# Swapping loop residues in a nanobody against a Desulfovibrionaceae protein

The starting design was a 119-residue nanobody that had no clearly defined position on its target, a dinitrogenase iron-molybdenum cofactor biosynthesis domain-containing protein from Desulfovibrionaceae. Every structure and every effect on binding described here was computed, not measured.

Target sequence: MKIAVAARKKNNTYMVEPVFGRADLFVLVEENGNDRVVIENPYRDDTEAAGRKVAQWLIQEGVTTVLCGDVGAKTRFYLSEGGIFSGIGYDGTVDEALARFAAS

Starting nanobody: QVQLVESGGGLVQPGGSLRLSCAASGFTISGYVMYWVRQAPGKGPEWLSHMVILYDYEKYTDSVKGRFTISRDNAKNTLYLQMNSLKPDDTAVYYCVARRLFSPHLVYWGQGTQVTVSS

Predicted structure:
């Protein structure tokens, strides 16, 4: 299991991003939760299809779960076809989102 | 070889306090969601509190909020439950339960420790 949290950096804290394709970065964590990688979103400035491009990219990264504030219906379809579960309605810090998801 | 061992139960008067311990072996608690669950005679199990150890995130059921505190010592690989203002209704067997982080199917239960609150 590899979880990607759509995020932005605020001060020294990673916060959950409300809009999937426009996230500044993704925080990736493995099943054990110990190692995390922060990667910049290469498509955040794209004028079209940013959500789909991010979805395809995360599929290639082996992501199985995305946590975000919201993910549009078309993008959720692409994620689902690639085996990625979309957790929406997350907010607060990345750690708070991960803890809520781990406990659910 | 995975083992959860609860201790610290016993007989206590109403209004008293107890501290339960759960020593884990065969795994490191930092990779787990750790739970306290109790079962009173003739009742189903009741989830009381849990902690996502890695993120230091804790949650309580309403009936124990303000009276019970979950905590841990990662160096001792041990989970704790501080129980204050105990009531006769808190009489139960108390279990430590571990669920691997992000893996809802891998659950371990301890043997339980008896807590009896009576005059």
């Amino acid at each position: 299991m590899k979880i990607a949290v759509a995020a932005r950096k605020k001060n020294n804290t990673y916060m959950v991003e409300p809009v999937f394709g426009r996230a500044d970065l993704f925080v990736l964590v493995e099943e054990n939760g110990n190692d995390r990688v922060v990667i910049e979103n290469p498509y955040r400035d794209d004028t079209e299809a940013a959500g789909r491009k991010v979805a395809q990219w995360l599929i290639q990264e082996g992501v199985t779960t995305v946590l975000c504030g919201d993910v549009g219906a078309k993008t959720r379809f692409y994620l689902s076809e690639g085996g990625i579960f979309s957790g929406i309605g997350y907010d607060g810090t990345v750690d708070e989102a991960l803890a809520r998801f781990a406990a659910s | 070889q995975v083992q959860l061992v609860e201790s610290g139960g016993g007989l206590v008067q109403p209004g008293g306090s107890l501290r339960l311990s759960c020593a884990a072996s065969g795994f490191t608690i930092s990779g787990y969601v750790m739970y306290w669950v109790r079962q009173a005679p003739g009742k189903g199990p009741e989830w009381l509190s849990h902690m996502v150890i890695l993120y230091d995130y804790e949650k309580y059921t309403d009936s124990v909020k303000g009276r019970f505190t979950i905590s841990r010592d990662n160096a001792k690989n041990t989970l704790y439950l501080q129980m204050n203002s105990l009531k006769p209704d808190d009489t139960a067997v108390y279990y430590c339960v571990a669920r691997r982080l992000f893996s809802p199917h891998l659950v371990y239960w301890g043997q339980g420790t008896q807590v009896t609150v009576s005059s």

Residues are numbered sequentially along each chain, not by an antibody scheme. All swaps were in the binder's three recognition loops, CDR1, CDR2 and CDR3.

1. Carrying p.Phe102Val, the binder was predicted to bind less well than the starting design. The swap replaced a broad aromatic ring in CDR3 with a small, branched side chain. Valine offers less surface to bury, but neither version settled on the target, so no lost contact could be blamed.

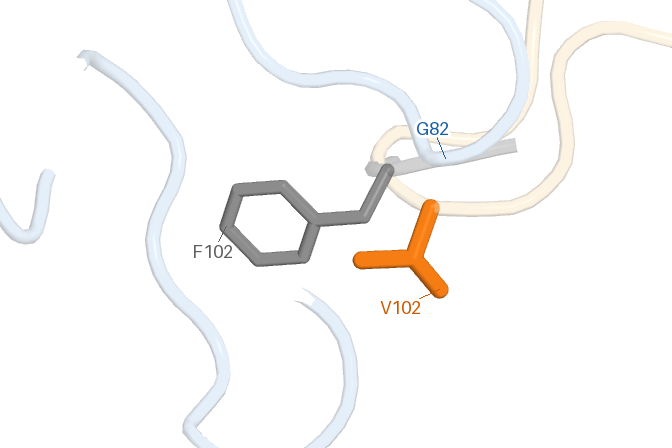
Overlay at p.Phe102Val, with the old side chain in gray, the new one in orange and target Gly82 in blue. These views use one predicted model apiece and draw its polar contacts as dashes; the text goes by what most predictions agree on, which may be fewer bonds.

2. One would expect the p.Val52Ile/p.Ser103Asn variant to bind more weakly than the starting design. It added a carbon to a hydrophobic side chain in CDR2 and exchanged a CDR3 hydroxyl for a larger amide. The binder's placement stayed uncertain, leaving the decline unexplained.

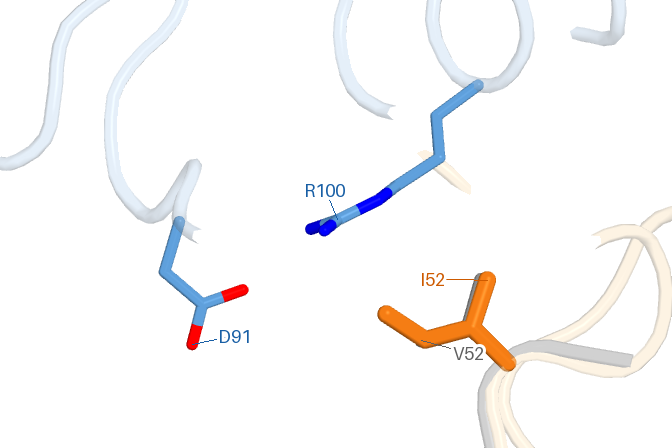
Overlay at p.Val52Ile, with target Asp91 and Arg100.

3. Relative to the starting design, p.Gly31Arg/p.Leu54Ala made the modelled interaction weaker. A long, positive side chain replaced a flexible glycine in CDR1, while a CDR2 leucine shrank to a methyl group. There were no dependable contacts to separate the two effects.

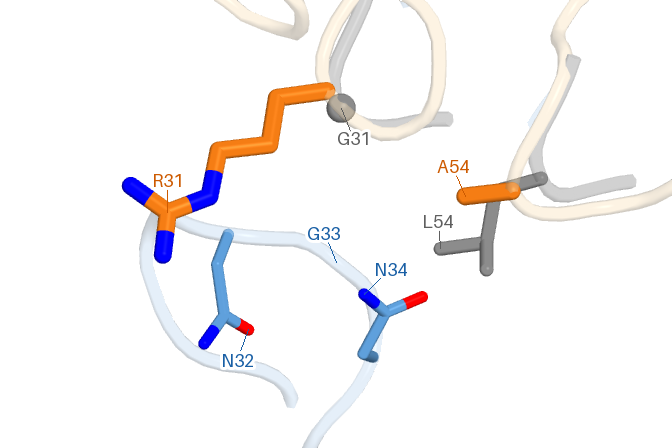
The p.Gly31Arg/p.Leu54Ala swaps, with target Asn32, Gly33 and Asn34.

4. The model suggested that p.Ser103Glu hindered recognition compared with the starting design. This put a negative charge in CDR3. A carboxylate is costly to bury without a partner, though the binding arrangement was too uncertain to say whether that happened here.

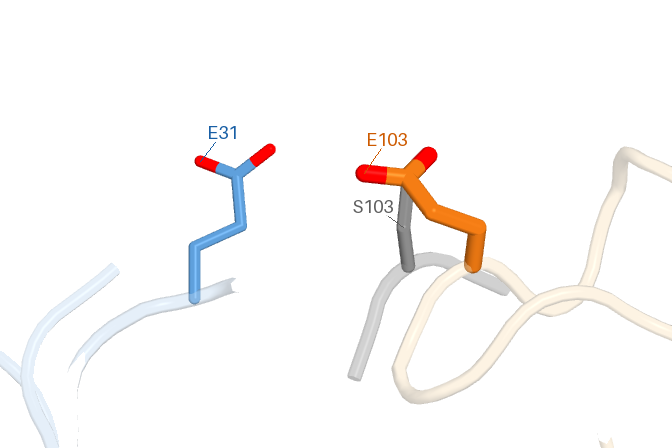
The p.Ser103Glu swap, with target Glu31.

5. The p.Leu101Asp/p.Ser103Gln pair was expected to weaken the complex relative to the starting design. CDR3 traded a hydrophobic side chain for a short acid and gained an amide two positions along. Again, no well-defined interface emerged to explain the result.

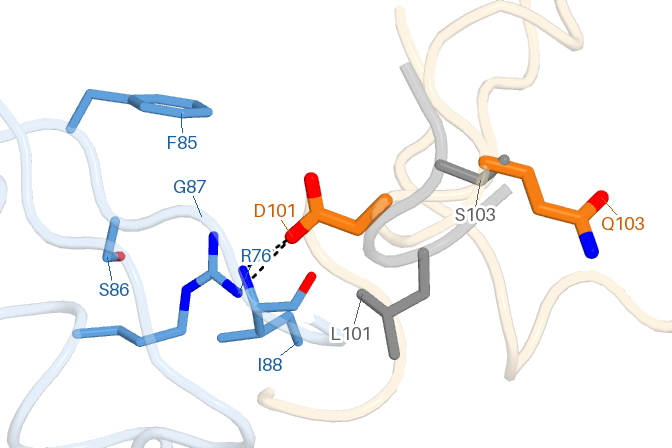
Overlay at p.Leu101Asp/p.Ser103Gln, with target Arg76 and Phe85 through Ile88.

6. With p.Gly31Pro/p.Leu101Glu, predicted binding was impaired relative to the starting design. Proline restricts the backbone where glycine had left CDR1 free, and glutamate brought a charge to CDR3. Both variants with an acid at binder position 101 had now lost, but each carried a second swap and neither docked convincingly.

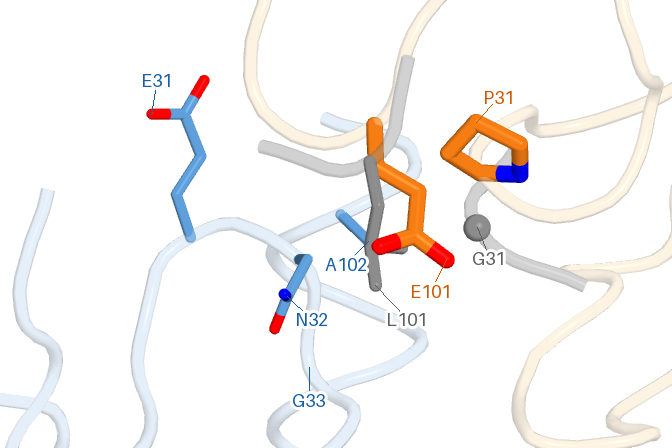
The p.Gly31Pro/p.Leu101Glu swaps, with target Glu31, Asn32, Gly33 and Ala102.

7. The p.Tyr55Trp/p.Phe102Arg variant was expected to hold the target less tightly than the starting design. It enlarged an aromatic side chain in CDR2 and replaced the CDR3 ring with a flexible, positive one. Its position on the target remained unresolved, so the cause was unclear.

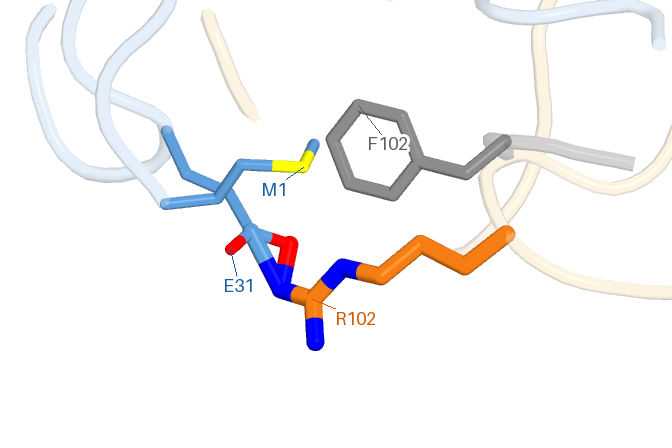
Overlay at p.Phe102Arg, with target Met1 and Glu31.

8. Against the starting design, p.Val52Ile/p.Phe102Tyr made the computed interaction weaker. The additions were modest, a carbon in CDR2 and a hydroxyl on the CDR3 ring, and they yielded no reliable contacts. The starting sequence remained the best design so far.

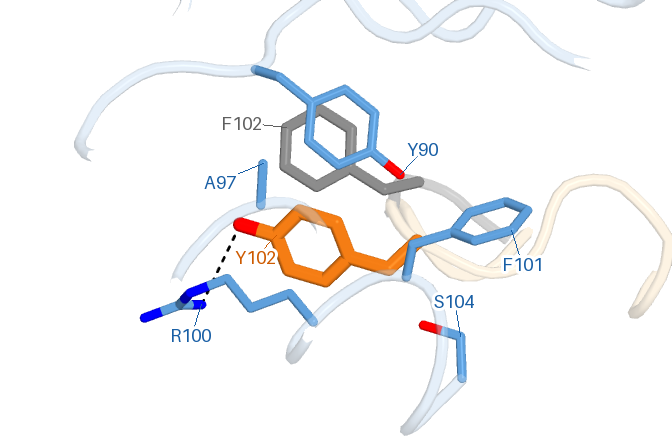
Overlay at p.Phe102Tyr, with target Tyr90, Ala97, Arg100, Phe101 and Ser104.

9. Our model suggested that p.Gly31Leu/p.Phe102Tyr enhanced recognition over the starting design. The binder now took up a defined position by the target's C-terminal helix. Its Tyr102 lay against target Met1, Glu31, Phe101 and Ala102, hydrogen bonded to the backbone of target Glu31, and shared a backbone-to-backbone hydrogen bond with target Ala102. Tyrosine plausibly suited this spot by offering a ring to nonpolar neighbors and a hydroxyl to exposed backbone. Binder Leu31 made no consistent contact, yet the same tyrosine had lost in variant 8, so the accompanying swap evidently mattered. Both swaps were carried forward.

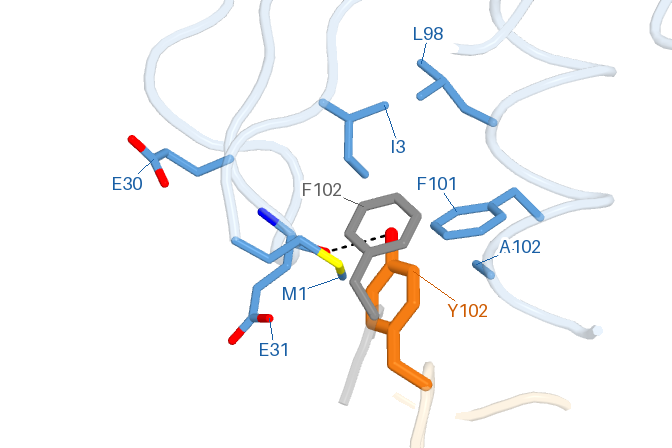
The p.Phe102Tyr swap, with target Met1, Ile3, Glu30, Glu31, Leu98, Phe101 and Ala102.

10. The p.Tyr55Arg/p.Tyr102Asp pair was expected to weaken the complex relative to the best design so far, variant 9. Binder Tyr55 had rested on Leu98 and Ala99 of the target helix, while Tyr102 had covered the patch around target Met1 and Phe101. With both rings replaced by charged groups, the defined placement disappeared. These largely nonpolar surfaces probably offered little to a charge, although either swap could have been responsible.

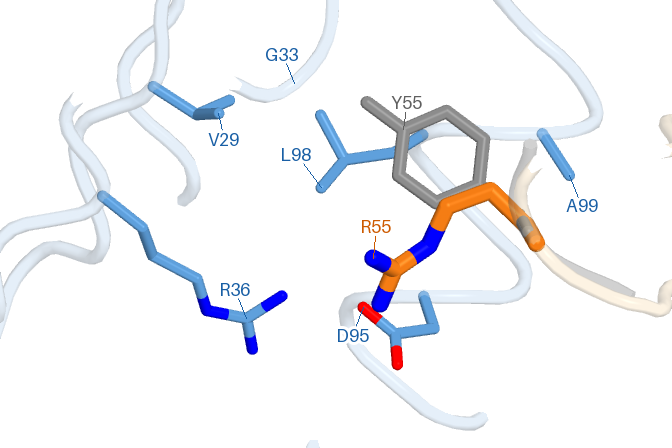
Overlay at p.Tyr55Arg, with target Val29, Gly33, Arg36, Asp95, Leu98 and Ala99.

11. Carrying p.Tyr55Leu/p.Arg99Ala, the binder was greatly impaired in predicted binding compared with variant 9. Binder Arg99 in CDR3 had leaned on target Ala103 and hydrogen bonded to its backbone. An alanine side chain has neither that reach nor a hydrogen bond donor, and leucine lacks the flat face that Tyr55 had presented to the helix. The binder no longer docked clearly, perhaps because two supports were disturbed together.

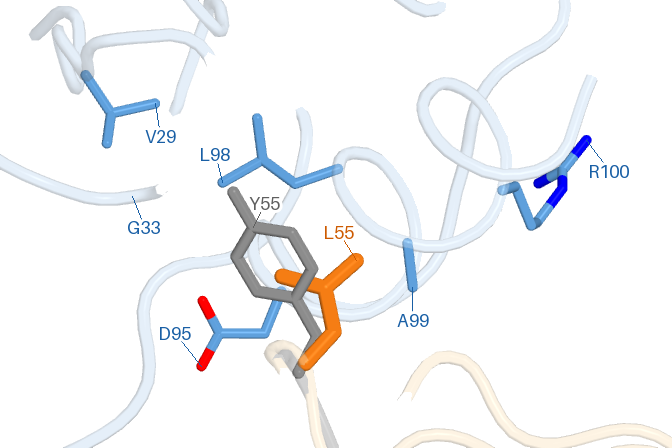
Overlay at p.Tyr55Leu, with target Val29, Gly33, Asp95, Leu98, Ala99 and Arg100.

12. One would expect the p.Tyr102Ala variant to bind far more weakly than variant 9. This single swap removed the ring that had spanned target Met1, Glu31, Phe101 and Ala102, and the binder's position became uncertain. Alanine can still make backbone hydrogen bonds, so the result suggested that the side chain itself was an anchor.

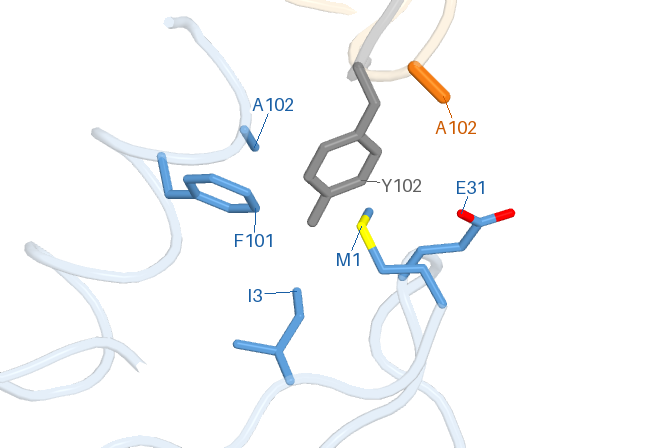
Overlay at p.Tyr102Ala, with target Met1, Ile3, Glu31, Phe101 and Ala102.

13. Relative to variant 9, p.Ile29Leu/p.Tyr102Phe made the predicted interaction weaker. Binder Ile29 in CDR1 had no regular contact to lose. Phenylalanine kept the CDR3 ring but lacked the hydroxyl, the likely partner of the target's Glu31 backbone, and the arrangement again became unclear. A wholly nonpolar ring may have suited this site less well, but an indirect effect of the CDR1 swap was also possible.

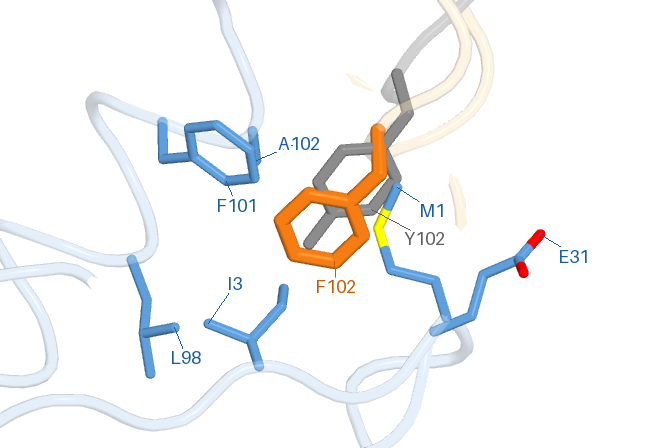
The p.Tyr102Phe swap, with target Met1, Ile3, Glu31, Leu98, Phe101 and Ala102.

14. The model suggested that p.Leu101Met greatly enhanced recognition over variant 9. Binder Leu101 had only grazed target Ala102, whereas methionine packed against it. Elsewhere, binder Leu31 came to rest on target Asn32, and binder Arg99 gained a hydrogen bond to the backbone of target Ala102. The unbranched, flexible methionine probably fitted the helix end better and let neighboring residues settle in. This became the best design so far.

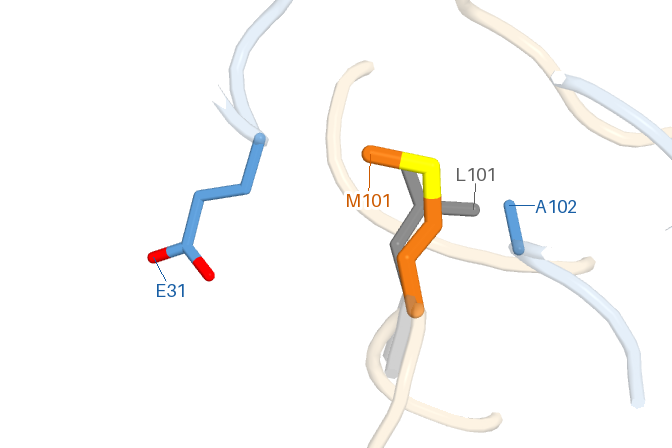
The p.Leu101Met swap, with target Glu31 and Ala102.

15. The p.Ile29Phe/p.Tyr102His pair was expected to strengthen the complex relative to variant 14. Binder His102 kept the packing on target Met1, Glu31, Phe101 and Ala102, along with the backbone bond to Ala102. It gave up tyrosine's contact with target Ile3 and the hydrogen bond to Glu31, and binder Leu54 stopped packing on target Asn32. Binder Phe29, like the isoleucine before it, had no lasting target contact. The contacts therefore did not explain the gain, though they showed that the Glu31 hydrogen bond was dispensable in this setting. Both swaps were kept.

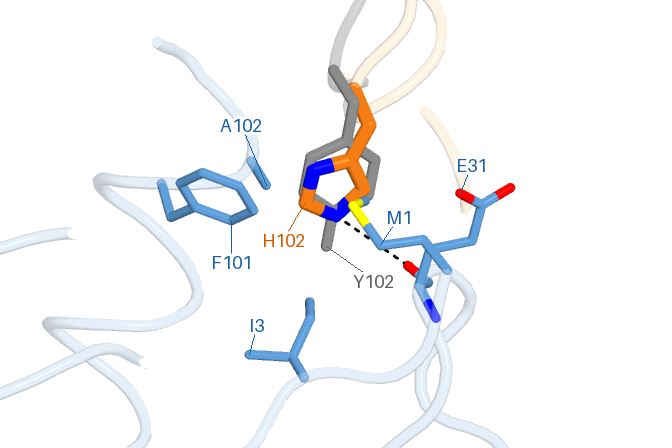
The p.Tyr102His swap, with target Met1, Ile3, Glu31, Phe101 and Ala102.

16. With p.Met101Leu/p.His102Phe, predicted binding was severely impaired relative to variant 15. Binder Leu101 only brushed target Glu31 and Ala102. Binder Phe102 still covered target Met1, Phe101 and Ala102 and reached Ile3, but lost the Glu31 contact and the backbone bond to Ala102. Binder Tyr57 also parted from target Glu96. New packing of binder His50 on target Ala103, and a hydrogen bond from binder Arg99 to the backbone of target Ser104, did not compensate. Given variant 14, losing methionine probably contributed, and the nonpolar ring may have added to the cost.

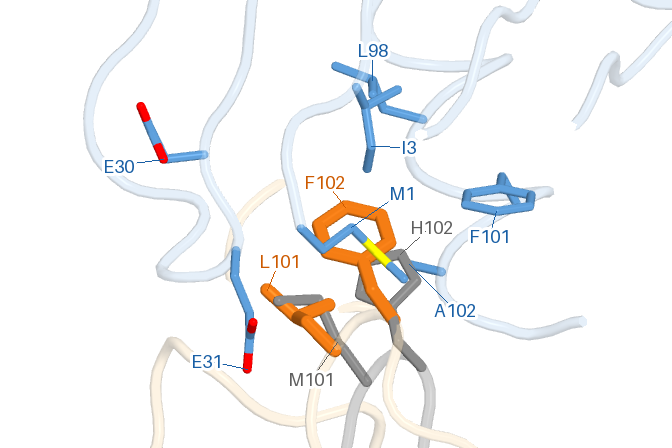
The p.Met101Leu/p.His102Phe swaps, with target Met1, Ile3, Glu30, Glu31, Leu98, Phe101 and Ala102.

17. The p.Leu54Gly/p.Tyr57His variant was expected to bind much more weakly than variant 15. In CDR2, Leu54 had only skimmed target Asn32 and Gly33, while Tyr57 had lain across Glu96, Ala99 and Arg100 on the target helix. After the swaps, the binder had no settled position. Histidine may have been too small to cover that stretch, or glycine may have loosened the loop.

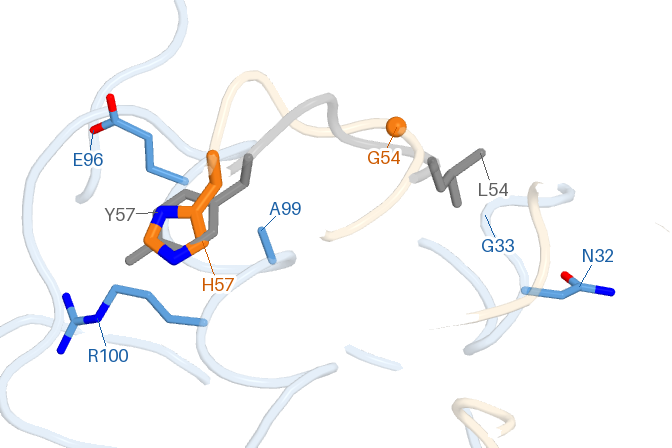
Overlay at p.Leu54Gly/p.Tyr57His, with target Asn32, Gly33, Glu96, Ala99 and Arg100.

The best design overall was variant 15, which differed from the start by p.Ile29Phe/p.Gly31Leu/p.Leu101Met/p.Phe102His. It was predicted to bind far better than the starting nanobody, with moderate confidence in its modelled interface.

Final nanobody: QVQLVESGGGLVQPGGSLRLSCAASGFTFSLYVMYWVRQAPGKGPEWLSHMVILYDYEKYTDSVKGRFTISRDNAKNTLYLQMNSLKPDDTAVYYCVARRMHSPHLVYWGQGTQVTVSS

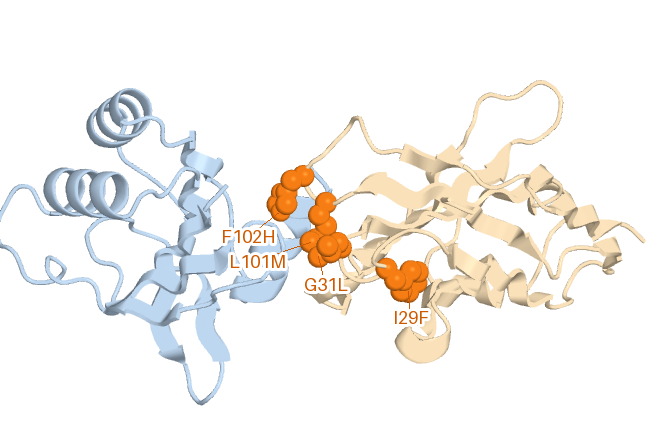
The whole final complex, with the target in pale blue, the binder in pale orange and the side chains that differ from the start as orange spheres.

For this target, the predictions favor a binder that covers the C-terminal helix from Asp95 to Ala103, together with nearby Met1, Glu31 and Asn32. In CDR3, they favor a ring with some polarity at binder position 102, either histidine or tyrosine, lying over target Met1 and Phe101 with its backbone bonded to target Ala102. Beside it, they prefer flexible methionine to leucine at binder position 101. Binder Arg99 supplies a long hydrogen bond donor for the backbone of target Ala102 and Ala103.

Along the helix, the predictions favor keeping broad aromatic side chains in CDR2, with Tyr55 on target Asp95, Leu98 and Ala99, and Tyr57 on target Glu96, Ala99 and Arg100. Smaller hydrophobic contacts complete the interface: binder Val52 on target Ala99, binder Val33 on target Ala103, and binder Leu31 on target Asn32.

The clearest thing to avoid is a small side chain at binder position 102. The predictions also lean against phenylalanine there, charges at binder positions 101 and 102, and replacing binder Tyr55, Tyr57 or Arg99, although that evidence came from paired swaps.